Interviewer: The target is the threonyl-tRNA synthetase editing domain-containing protein from Candidatus Moranbacteria; the chain shown may be one domain of it.
Target sequence: MKCLFLDAIEYGAGKPREDETEQMEDCLVILVTFEIGDGEKQVKRLVKEIRRIARKCGSLGTRNVALVPFCHLSSRLLDPESAKRLLSQCEQLLKKSLDLLVSEFGVEKGLLLNVRTCQGNIKFREF
Starting nanobody, numbered straight along the chain: DVQLVESGGGLVQPGGSLRLSCAYSGSTSSIRIVDWYRQAPGKERELVAGITRDLFTRADSTNYADSVKGRFTISRDSAKNTVYLQMNSLKPEDTAVYYCNALKIHKRELYPYWGQGTQVTVSS

Computed backbone of the complex, before any changes:
């Protein structure tokens, strides 16, 4: 499992109308690629790291998290149905403690990322 | 949270002009839709004009109630977080309290925010 963690002023995806648009301010954005061999252990490690990093975003941490399926960080992709199950597990573990947006799996959308200009604003992780 | 302040209302003669302003502040980067509503005494609040900003291109699109088309113009100054309603060829029927409504997108939902309103009176 490969991830980019982005400390963002703004996240947006989709089209400009409300039925096709998702947005979040002052959020941690996670671009996640599910790889062959990923399972519950990788999900638990990701969830722990999301919580740890979210406490450091902005001046006082953030509860705003966008979890975005993003298949371009690896060539060893997990099958779509298994990746959807792992994404759902991430959502289940995170939604109780965070204001969580999970982007739809397998849908092409325009992507807007306004990343904060600061040290450690972009982190790469492998799980 | 979002705060809205309407201004620019007043008393004007028929055929006159006014420019309303809606300044929005607070947590505003995800405000993409700003509407002007009006409410005359004893009537329901009605949509007058709206402006929508495309998420990606930042281009604005506008819409108007039939009763104001060709007389009213909605615009935005993004640098000032302000939306304007230019009202020309005013009629007594335009007499109302004008409200600014901002729609903030959070996740996939729209959250409405309202100002306190500004009075427009068109009278001899």
């Amino acid at each position: 499992m490969k991830c980019l963690f982005l400390d963002a002023i703004e996240y947006g995806a989709g089209k400009p109308r409300e039925d096709e648009t998702e947005q979040m301010e002052d959020c941690l954005v996670i671009l996640v690629t599910f790889e062959i061999g990923d399972g519950e252990k990788q999900v638990k490690r990701l969830v722990k790291e999301i919580r740890r990093i979210a406490r450091k975003c902005g001046s006082l941490g953030t509860r705003n998290v966008a979890l975005v399926p993003f298949c371009h960080l690896s060539s060893r992709l997990l099958d779509p149905e298994s990746a959807k199950r792992l994404l759902s597990q991430c959502e289940q573990l995170l939604k109780k403690s965070l204001d969580l947006l999970v982007s739809e799996f397998g849908v092409e959308k325009g992507l807007l990322l306004n990343v904060r200009t600061c040290q450690g604003n972009i982190k790469f992780r492998e799980f | 949270d979002v705060q809205l302040v309407e201004s620019g209302g007043g008393l004007v003669q028929p055929g006159g002009s006014l420019r309303l302003s809606c300044a929005y502040s607070g947590s505003t980067s995800s405000i993409r839709i700003v509407d002007w509503y009006r409410q005359a005494p004893g009537k329901e609040r009605e949509l007058v004009a709206g402006i929508t900003r495309d998420l990606f291109t930042r281009a604005d699109s506008t819409n108007y109630a039939d009763s104001v088309k060709g007389r009213f113009t909605i615009s935005r100054d993004s640098a000032k977080n302000t939306v304007y309603l230019q009202m020309n060829s005013l009629k007594p029927e335009d007499t109302a309290v004008y409200y600014c409504n901002a729609l903030k997108i959070h996740k996939r939902e729209l959250y409405p925010y309202w100002g306190q309103g500004t009075q427009v009176t068109v009278s001899s």

Designer: The structures and the binding outcomes here are all computed, not measured: each verdict rests on how a structure prediction model judged the interface.

Interviewer: Start with R108W. Arg108 sits in CDR3, where it lies against the target's Glu22, forms a salt bridge with it, and hydrogen-bonds to the backbone of the target's Val102. Is the R108W variant worth synthesizing if my goal is tighter binding?

Designer: No, it is predicted to bind far worse, so the template stays as it is. The model finds no dependable placement for Trp108, so its new contacts can't be read. A likely reason is that tryptophan has no positive charge to offer Glu22.

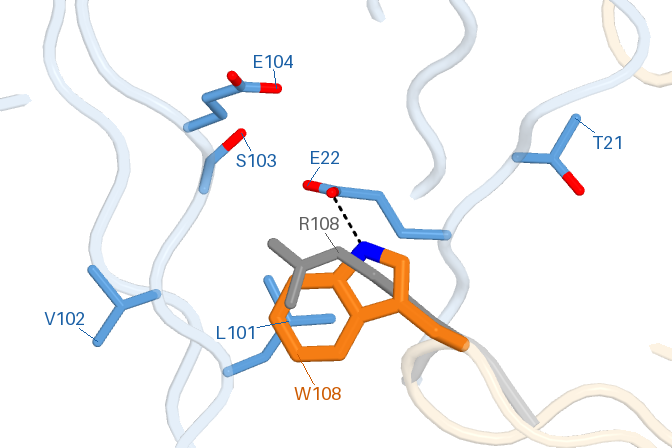
R108W, with the old side chain in gray, the new one in orange and target residues, including Glu22 and Val102, in blue. Only one of the repeated predictions is pictured each time, with dashes for its possible hydrogen bonds; the description keeps to bonds found in a majority of the models.

Interviewer: Next, S30R in CDR1. Ser30 touches the target's Gln23 and Glu25, and its backbone hydrogen-bonds to Glu25. Claim: the S30R variant is a better binder than the template. Agree or disagree?

Designer: Disagree; predicted binding is about equal, and the template is unchanged. Arg30 reaches Gln23, Met24 and Glu25 and forms a salt bridge with Glu25, while the binder's Arg32 gains a hydrogen bond to the backbone of the target's Glu18. Against that, the backbone hydrogen bonds from positions 29 and 30 to Glu25 disappear, and Arg108 loses its packing against Glu22. The gains and losses may roughly cancel.

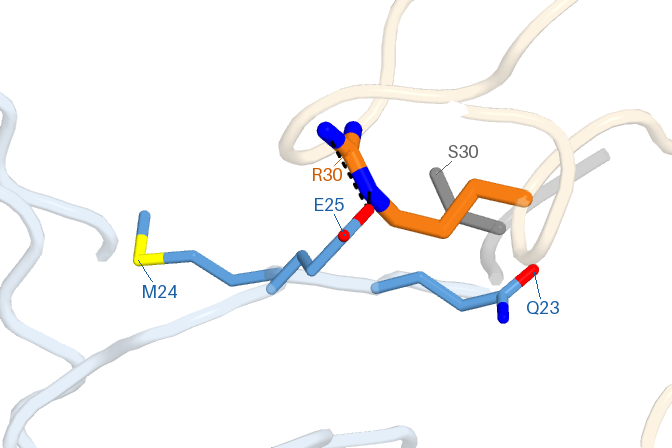
S30R beside the target's Gln23, Met24 and Glu25.

Interviewer: Back to CDR3 for K107F. Lys107 shares a backbone-to-backbone hydrogen bond with the target's Gln23, rests against Met24 and Leu101, and forms a salt bridge with Asp99. Does the K107F variant still hold onto the target as well as before?

Designer: No, it is expected to hold on far less well. The template is kept. Phe107 has no reliably modelled position, so the contacts can't show what goes wrong. The replacement removes a positive charge and adds a bulky aromatic ring, and this variant alone can't say which matters more.

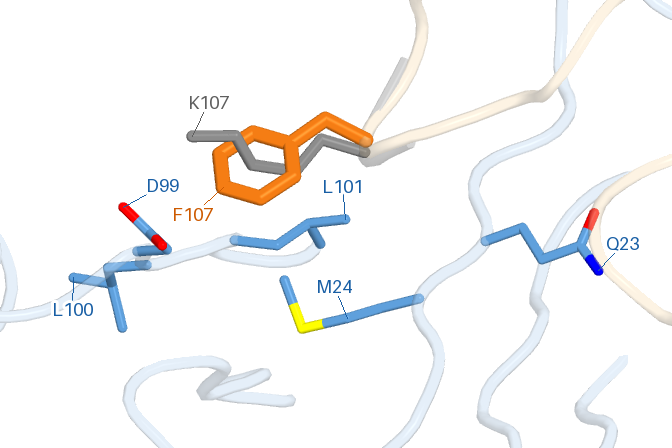
K107F in the region of the target's Gln23, Met24, Asp99, Leu100 and Leu101.

Interviewer: What about T28L? Thr28, in CDR1, makes only slight contact with the target's Glu25. Is binding to the target preserved, improved, or reduced following T28L?

Designer: Preserved, according to the prediction, with the template unaltered. Leu28 makes no lasting contact with the target. Nearby, Ser29 loses both of its hydrogen bonds to Glu25, and Ser30 loses its contact with Gln23. Losses like these might be expected to carry a cost, so the contacts don't explain the level result.

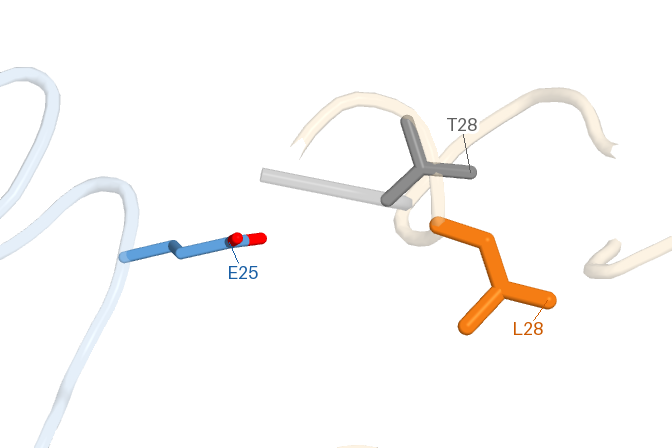
T28L near the target's Glu25.

Interviewer: Position 108 again, this time R108L. The template still has Arg108, with its salt bridge to the target's Glu22 and its hydrogen bond to the backbone of Val102. Does R108L help or hurt?

Designer: It hurts, and the predicted drop is large. The template keeps its arginine. Leu108 still lies against Glu22, but the salt bridge and the hydrogen bond are gone. Contact alone seems not to be enough here; an acidic neighbor probably calls for a charged, polar partner, which neither leucine nor tryptophan provides.

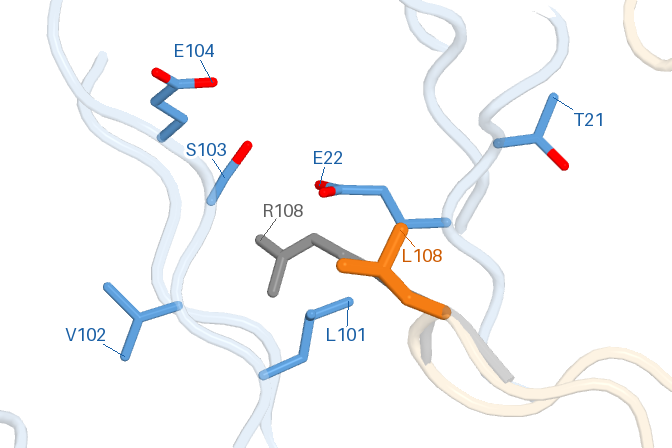
R108L with the target's Glu22, Leu101 and Val102 among the residues drawn.

Interviewer: Now K104M. Lys104, in CDR3, forms a salt bridge with the target's Glu25. Should I prioritize K104M when choosing which binders to make?

Designer: No particular reason to; computed binding is about unchanged, and the template carries on as before. Met104 has no lasting contact with the target, and Ser30 loses its contact with Gln23. The salt bridge from Lys104 therefore seems to add little, though the contacts don't show why.

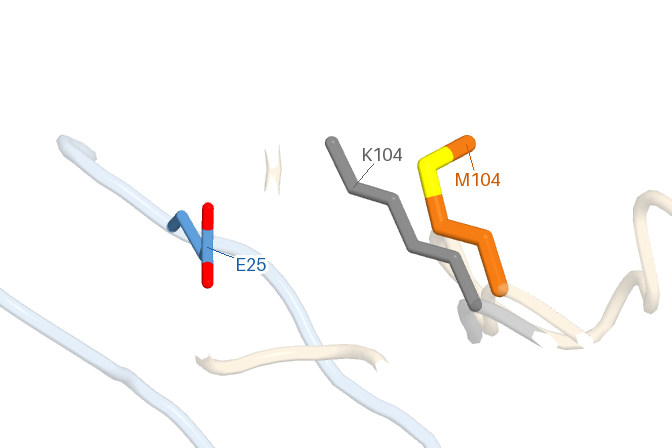
K104M near the target's Glu25.

Interviewer: Two positions along is H106D. His106 lies against the target's Met24 and hydrogen-bonds to Asp99. Is the H106D variant worth synthesizing if my goal is tighter binding?

Designer: No, it probably binds worse, by the model's reckoning, so His106 stays in the template. Asp106 loses both the Met24 contact and the hydrogen bond, and it places a negative charge close to the target's own negative Asp99. Repulsion between like charges is the likely reason.

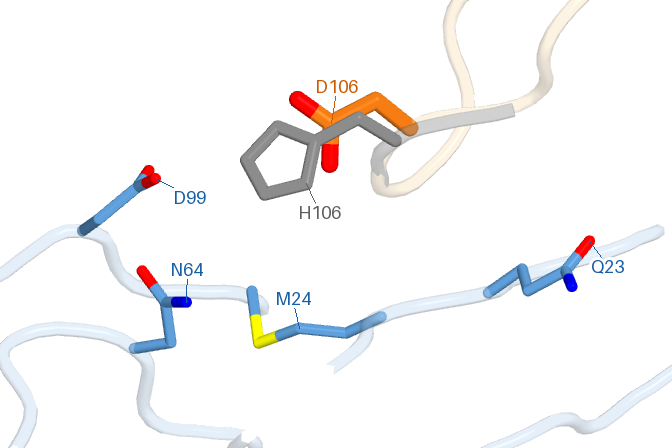
H106D with the target's Gln23, Met24, Asn64 and Asp99.

Interviewer: Then K107G, which removes the side chain of Lys107 altogether, including the part that meets the target's Met24, Leu101 and Asp99. Claim: the K107G variant is a better binder than the template. Agree or disagree?

Designer: Disagree, though it isn't predicted to be worse either; the two come out about equal, and the template doesn't change. Gly107 keeps the backbone-to-backbone hydrogen bond with Gln23 and loses the side-chain contacts, while Ser30 loses its touch on Gln23. Since glycine also lacks the charge, the trouble with K107F more likely comes from the bulky ring than from the missing salt bridge.

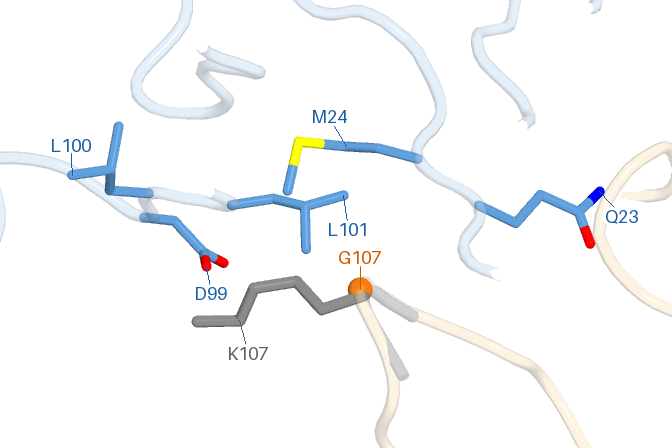
K107G with the target's Gln23, Met24, Asp99, Leu100 and Leu101.

Interviewer: On to CDR2 and R58P. Arg58 forms a salt bridge with the target's Glu10. Does the R58P variant still hold onto the target as well as before?

Designer: Yes, just as well, as far as the model can tell. The template remains the same. Pro58 has no lasting contact with the target, so the salt bridge to Glu10 appears to be worth little here, much like the one from Lys104 to Glu25.

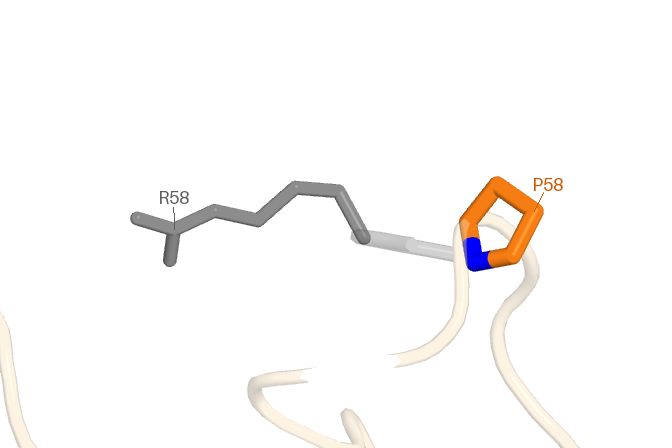
R58P, with the old binder laid onto the new pose; no target residue is close enough to be drawn.

Interviewer: Ser30 once more, now as S30N. In the template it touches the target's Gln23 and Glu25, with a backbone hydrogen bond to Glu25. Is binding to the target preserved, improved, or reduced following S30N?

Designer: Preserved, by prediction, and the template stands. Asn30 makes only light contact with Glu10, Gln23, Met24 and Glu25, and the backbone hydrogen bonds to Glu25 from positions 29 and 30 are lost. Position 30 seems tolerant: a small polar side chain and a long charged one both come out level with serine.

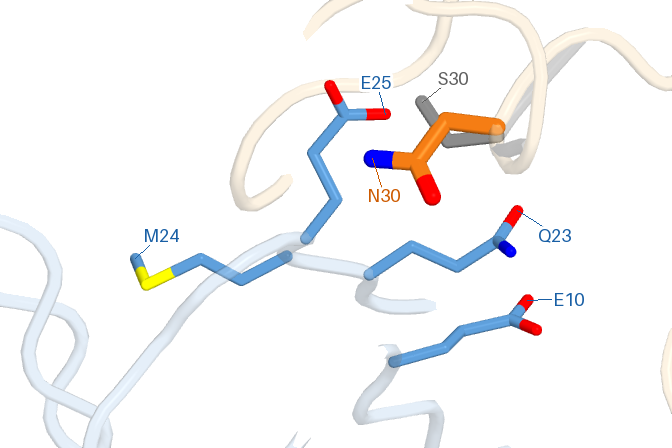
S30N with the target's Glu10, Gln23, Met24 and Glu25.

Interviewer: Next door is S29I. Ser29 packs against the target's Glu25 and hydrogen-bonds to it through both backbone and side chain. Does S29I help or hurt?

Designer: It helps, by prediction, so S29I is carried forward and becomes part of the template. Ile29 gives up the side-chain hydrogen bond but keeps the backbone one, and it now lies against both Glu10 and Glu25. The larger side chain probably gains more from covering extra surface than it loses in polarity.

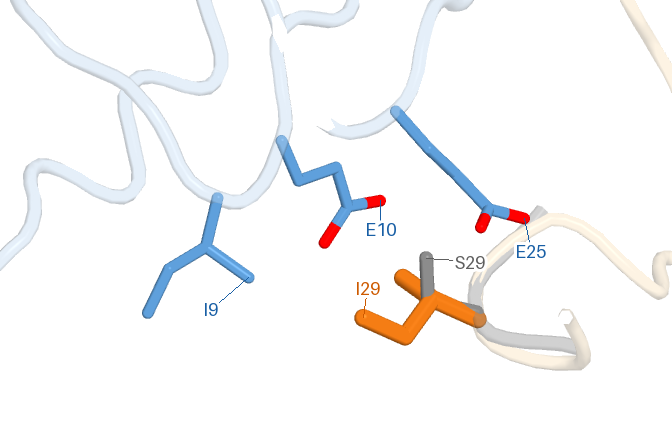
S29I with the target's Ile9, Glu10 and Glu25.

Interviewer: With Ile29 in place, consider F56R in CDR2. Phe56 rests against the target's Ala13, Gly14, Gly110 and Leu111. Should I prioritize F56R when choosing which binders to make?

Designer: No, deprioritize it; binding is predicted to fall. The template keeps Phe56. Arg56 finds no lasting contact with the target, and Arg32 loses its hydrogen bond to the target's Thr21. The surface under Phe56 is mostly small and nonpolar, which likely suits an aromatic ring better than a charged chain.

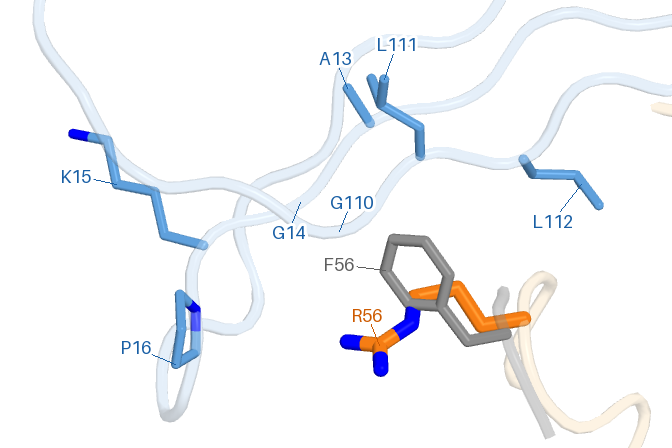
F56R with the target's Ala13, Gly14, Gly110 and Leu111 among the residues drawn.

Interviewer: Now I105Q in CDR3. Ile105 lies against the target's Glu22 and Gln23. Is the I105Q variant worth synthesizing if my goal is tighter binding?

Designer: Yes, likely worth it: the model expects better binding, and I105Q joins S29I in the template. Gln105 keeps the contacts with Glu22 and Gln23 and adds hydrogen bonds to Thr21, one of them to its backbone. Leu55 and Phe56 also pick up contact with the target's Leu112. A polar side chain probably suits this spot because it can hydrogen-bond where isoleucine cannot.

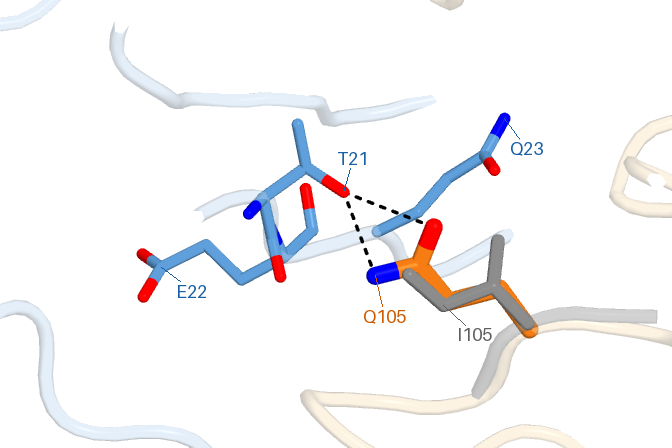
I105Q with the target's Thr21, Glu22 and Gln23.

Interviewer: From that template, take L55A. Leu55, in CDR2, sits against the target's Gly12, Thr21, Gln23 and Leu112. Claim: the L55A variant is a better binder than the template. Agree or disagree?

Designer: Disagree; it is predicted to bind worse, and Leu55 stays. Ala55 only grazes Thr21, Gln23 and Leu112. Elsewhere, Arg108 gains contact with Glu22 while Gln105 loses it. The smaller side chain probably leaves too little nonpolar surface against the target.

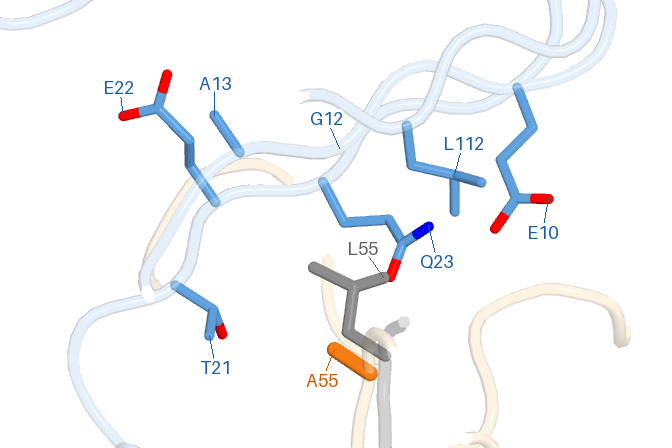
L55A with the target's Gly12, Thr21, Gln23 and Leu112 among the residues drawn.

Interviewer: Position 105 again, as Q105Y. Gln105 now hydrogen-bonds to the target's Thr21 and touches Glu22 and Gln23. Does the Q105Y variant still hold onto the target as well as before?

Designer: No, the prediction is that it holds on less well, so the template retains Gln105. Tyr105 keeps only the contact with Gln23. Arg108 gains contact with Leu101, but Leu55 loses Thr21 and Leu112. The lost hydrogen bonds to Thr21 are a plausible reason.

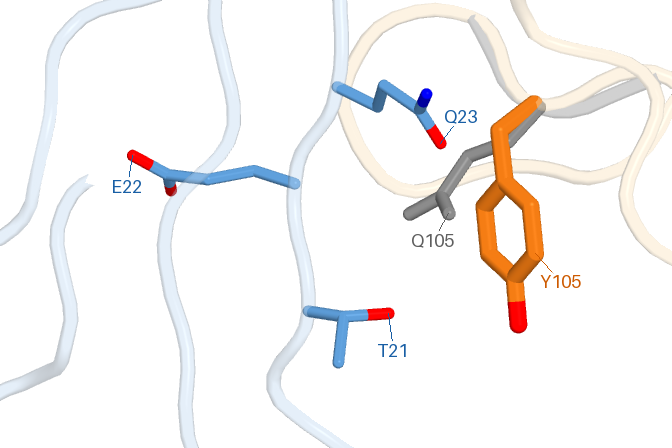
Q105Y with the target's Thr21, Glu22 and Gln23.

Interviewer: What of T52I in CDR2? Thr52 has no lasting contact with the target. Is binding to the target preserved, improved, or reduced following T52I?

Designer: Preserved, in the model's estimate, and the template is untouched. Ile52 has no lasting contact either, which fits a side chain sitting outside the working interface.

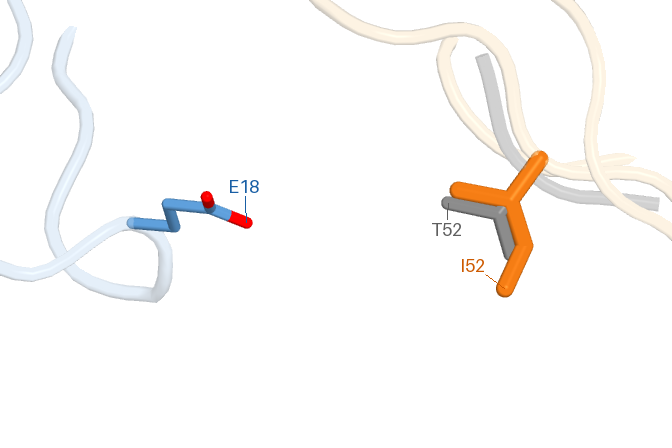
T52I, with the target's Glu18 the residue drawn.

Interviewer: And R32E in CDR1? Arg32 hydrogen-bonds to the target's Thr21. Does R32E help or hurt?

Designer: It hurts, by prediction, and the template keeps Arg32. Glu32 makes only slight contact with Thr21, and the hydrogen bond is gone. The reversed charge probably adds to the problem, since this face of the target carries several acidic residues.

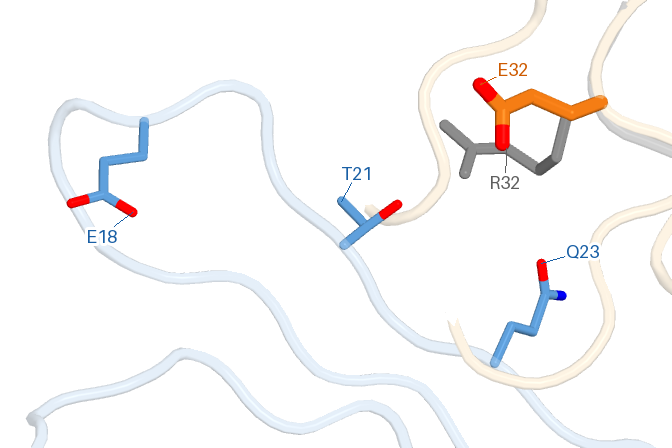
R32E with the target's Glu18, Thr21 and Gln23.

Interviewer: Which design stands as the best overall?

Designer: The one carrying S29I + I105Q, predicted to bind far better than the starting nanobody. Each replacement was predicted to improve the template it entered.
Best design: DVQLVESGGGLVQPGGSLRLSCAYSGSTISIRIVDWYRQAPGKERELVAGITRDLFTRADSTNYADSVKGRFTISRDSAKNTVYLQMNSLKPEDTAVYYCNALKQHKRELYPYWGQGTQVTVSS

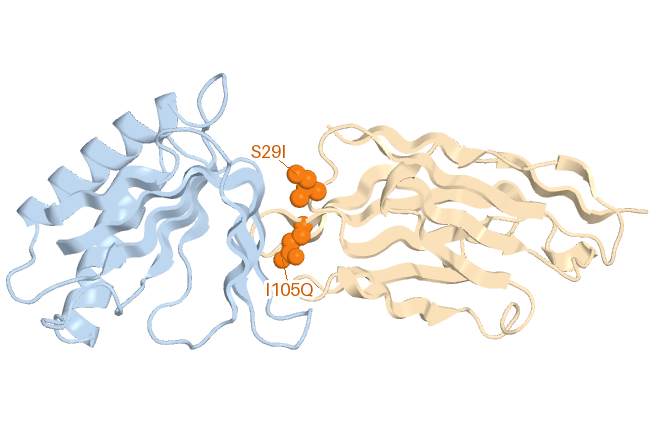
The whole complex, target in pale blue and binder in pale orange, with the changed side chains, Ile29 and Gln105, as orange spheres.

Interviewer: So what does this target want from a binder?

Designer: The predictions favor keeping arginine at 108, where its positive, hydrogen-bonding side chain meets the target's Glu22 and Val102; both uncharged replacements there come out far worse. At 105 they favor glutamine, which reaches Thr21, over isoleucine or tyrosine. In CDR2, they favor leucine over the smaller alanine at 55, and an aromatic ring over a charged chain at 56, where the target offers Ala13, Gly14, Gly110, Leu111 and Leu112.

In CDR1, isoleucine at 29 is favored over serine, and arginine at 32 over glutamate. At 106, histidine suits Asp99 and an acid does not. Position 107 seems to matter mainly for its backbone bond to Gln23: glycine is tolerated, phenylalanine is not.

Positions 28, 30, 52, 58 and 104 look forgiving of the replacements modelled there, so they are weaker places to seek gains. Notably, losing the salt bridge from 58 or 104 makes little predicted difference, so a salt bridge on this acidic face isn't necessarily valuable by itself. What to avoid, on these predictions, is added negative charge near Asp99 or Thr21, an aromatic ring at 105 or 107, and trimming or charging the nonpolar contacts in CDR2.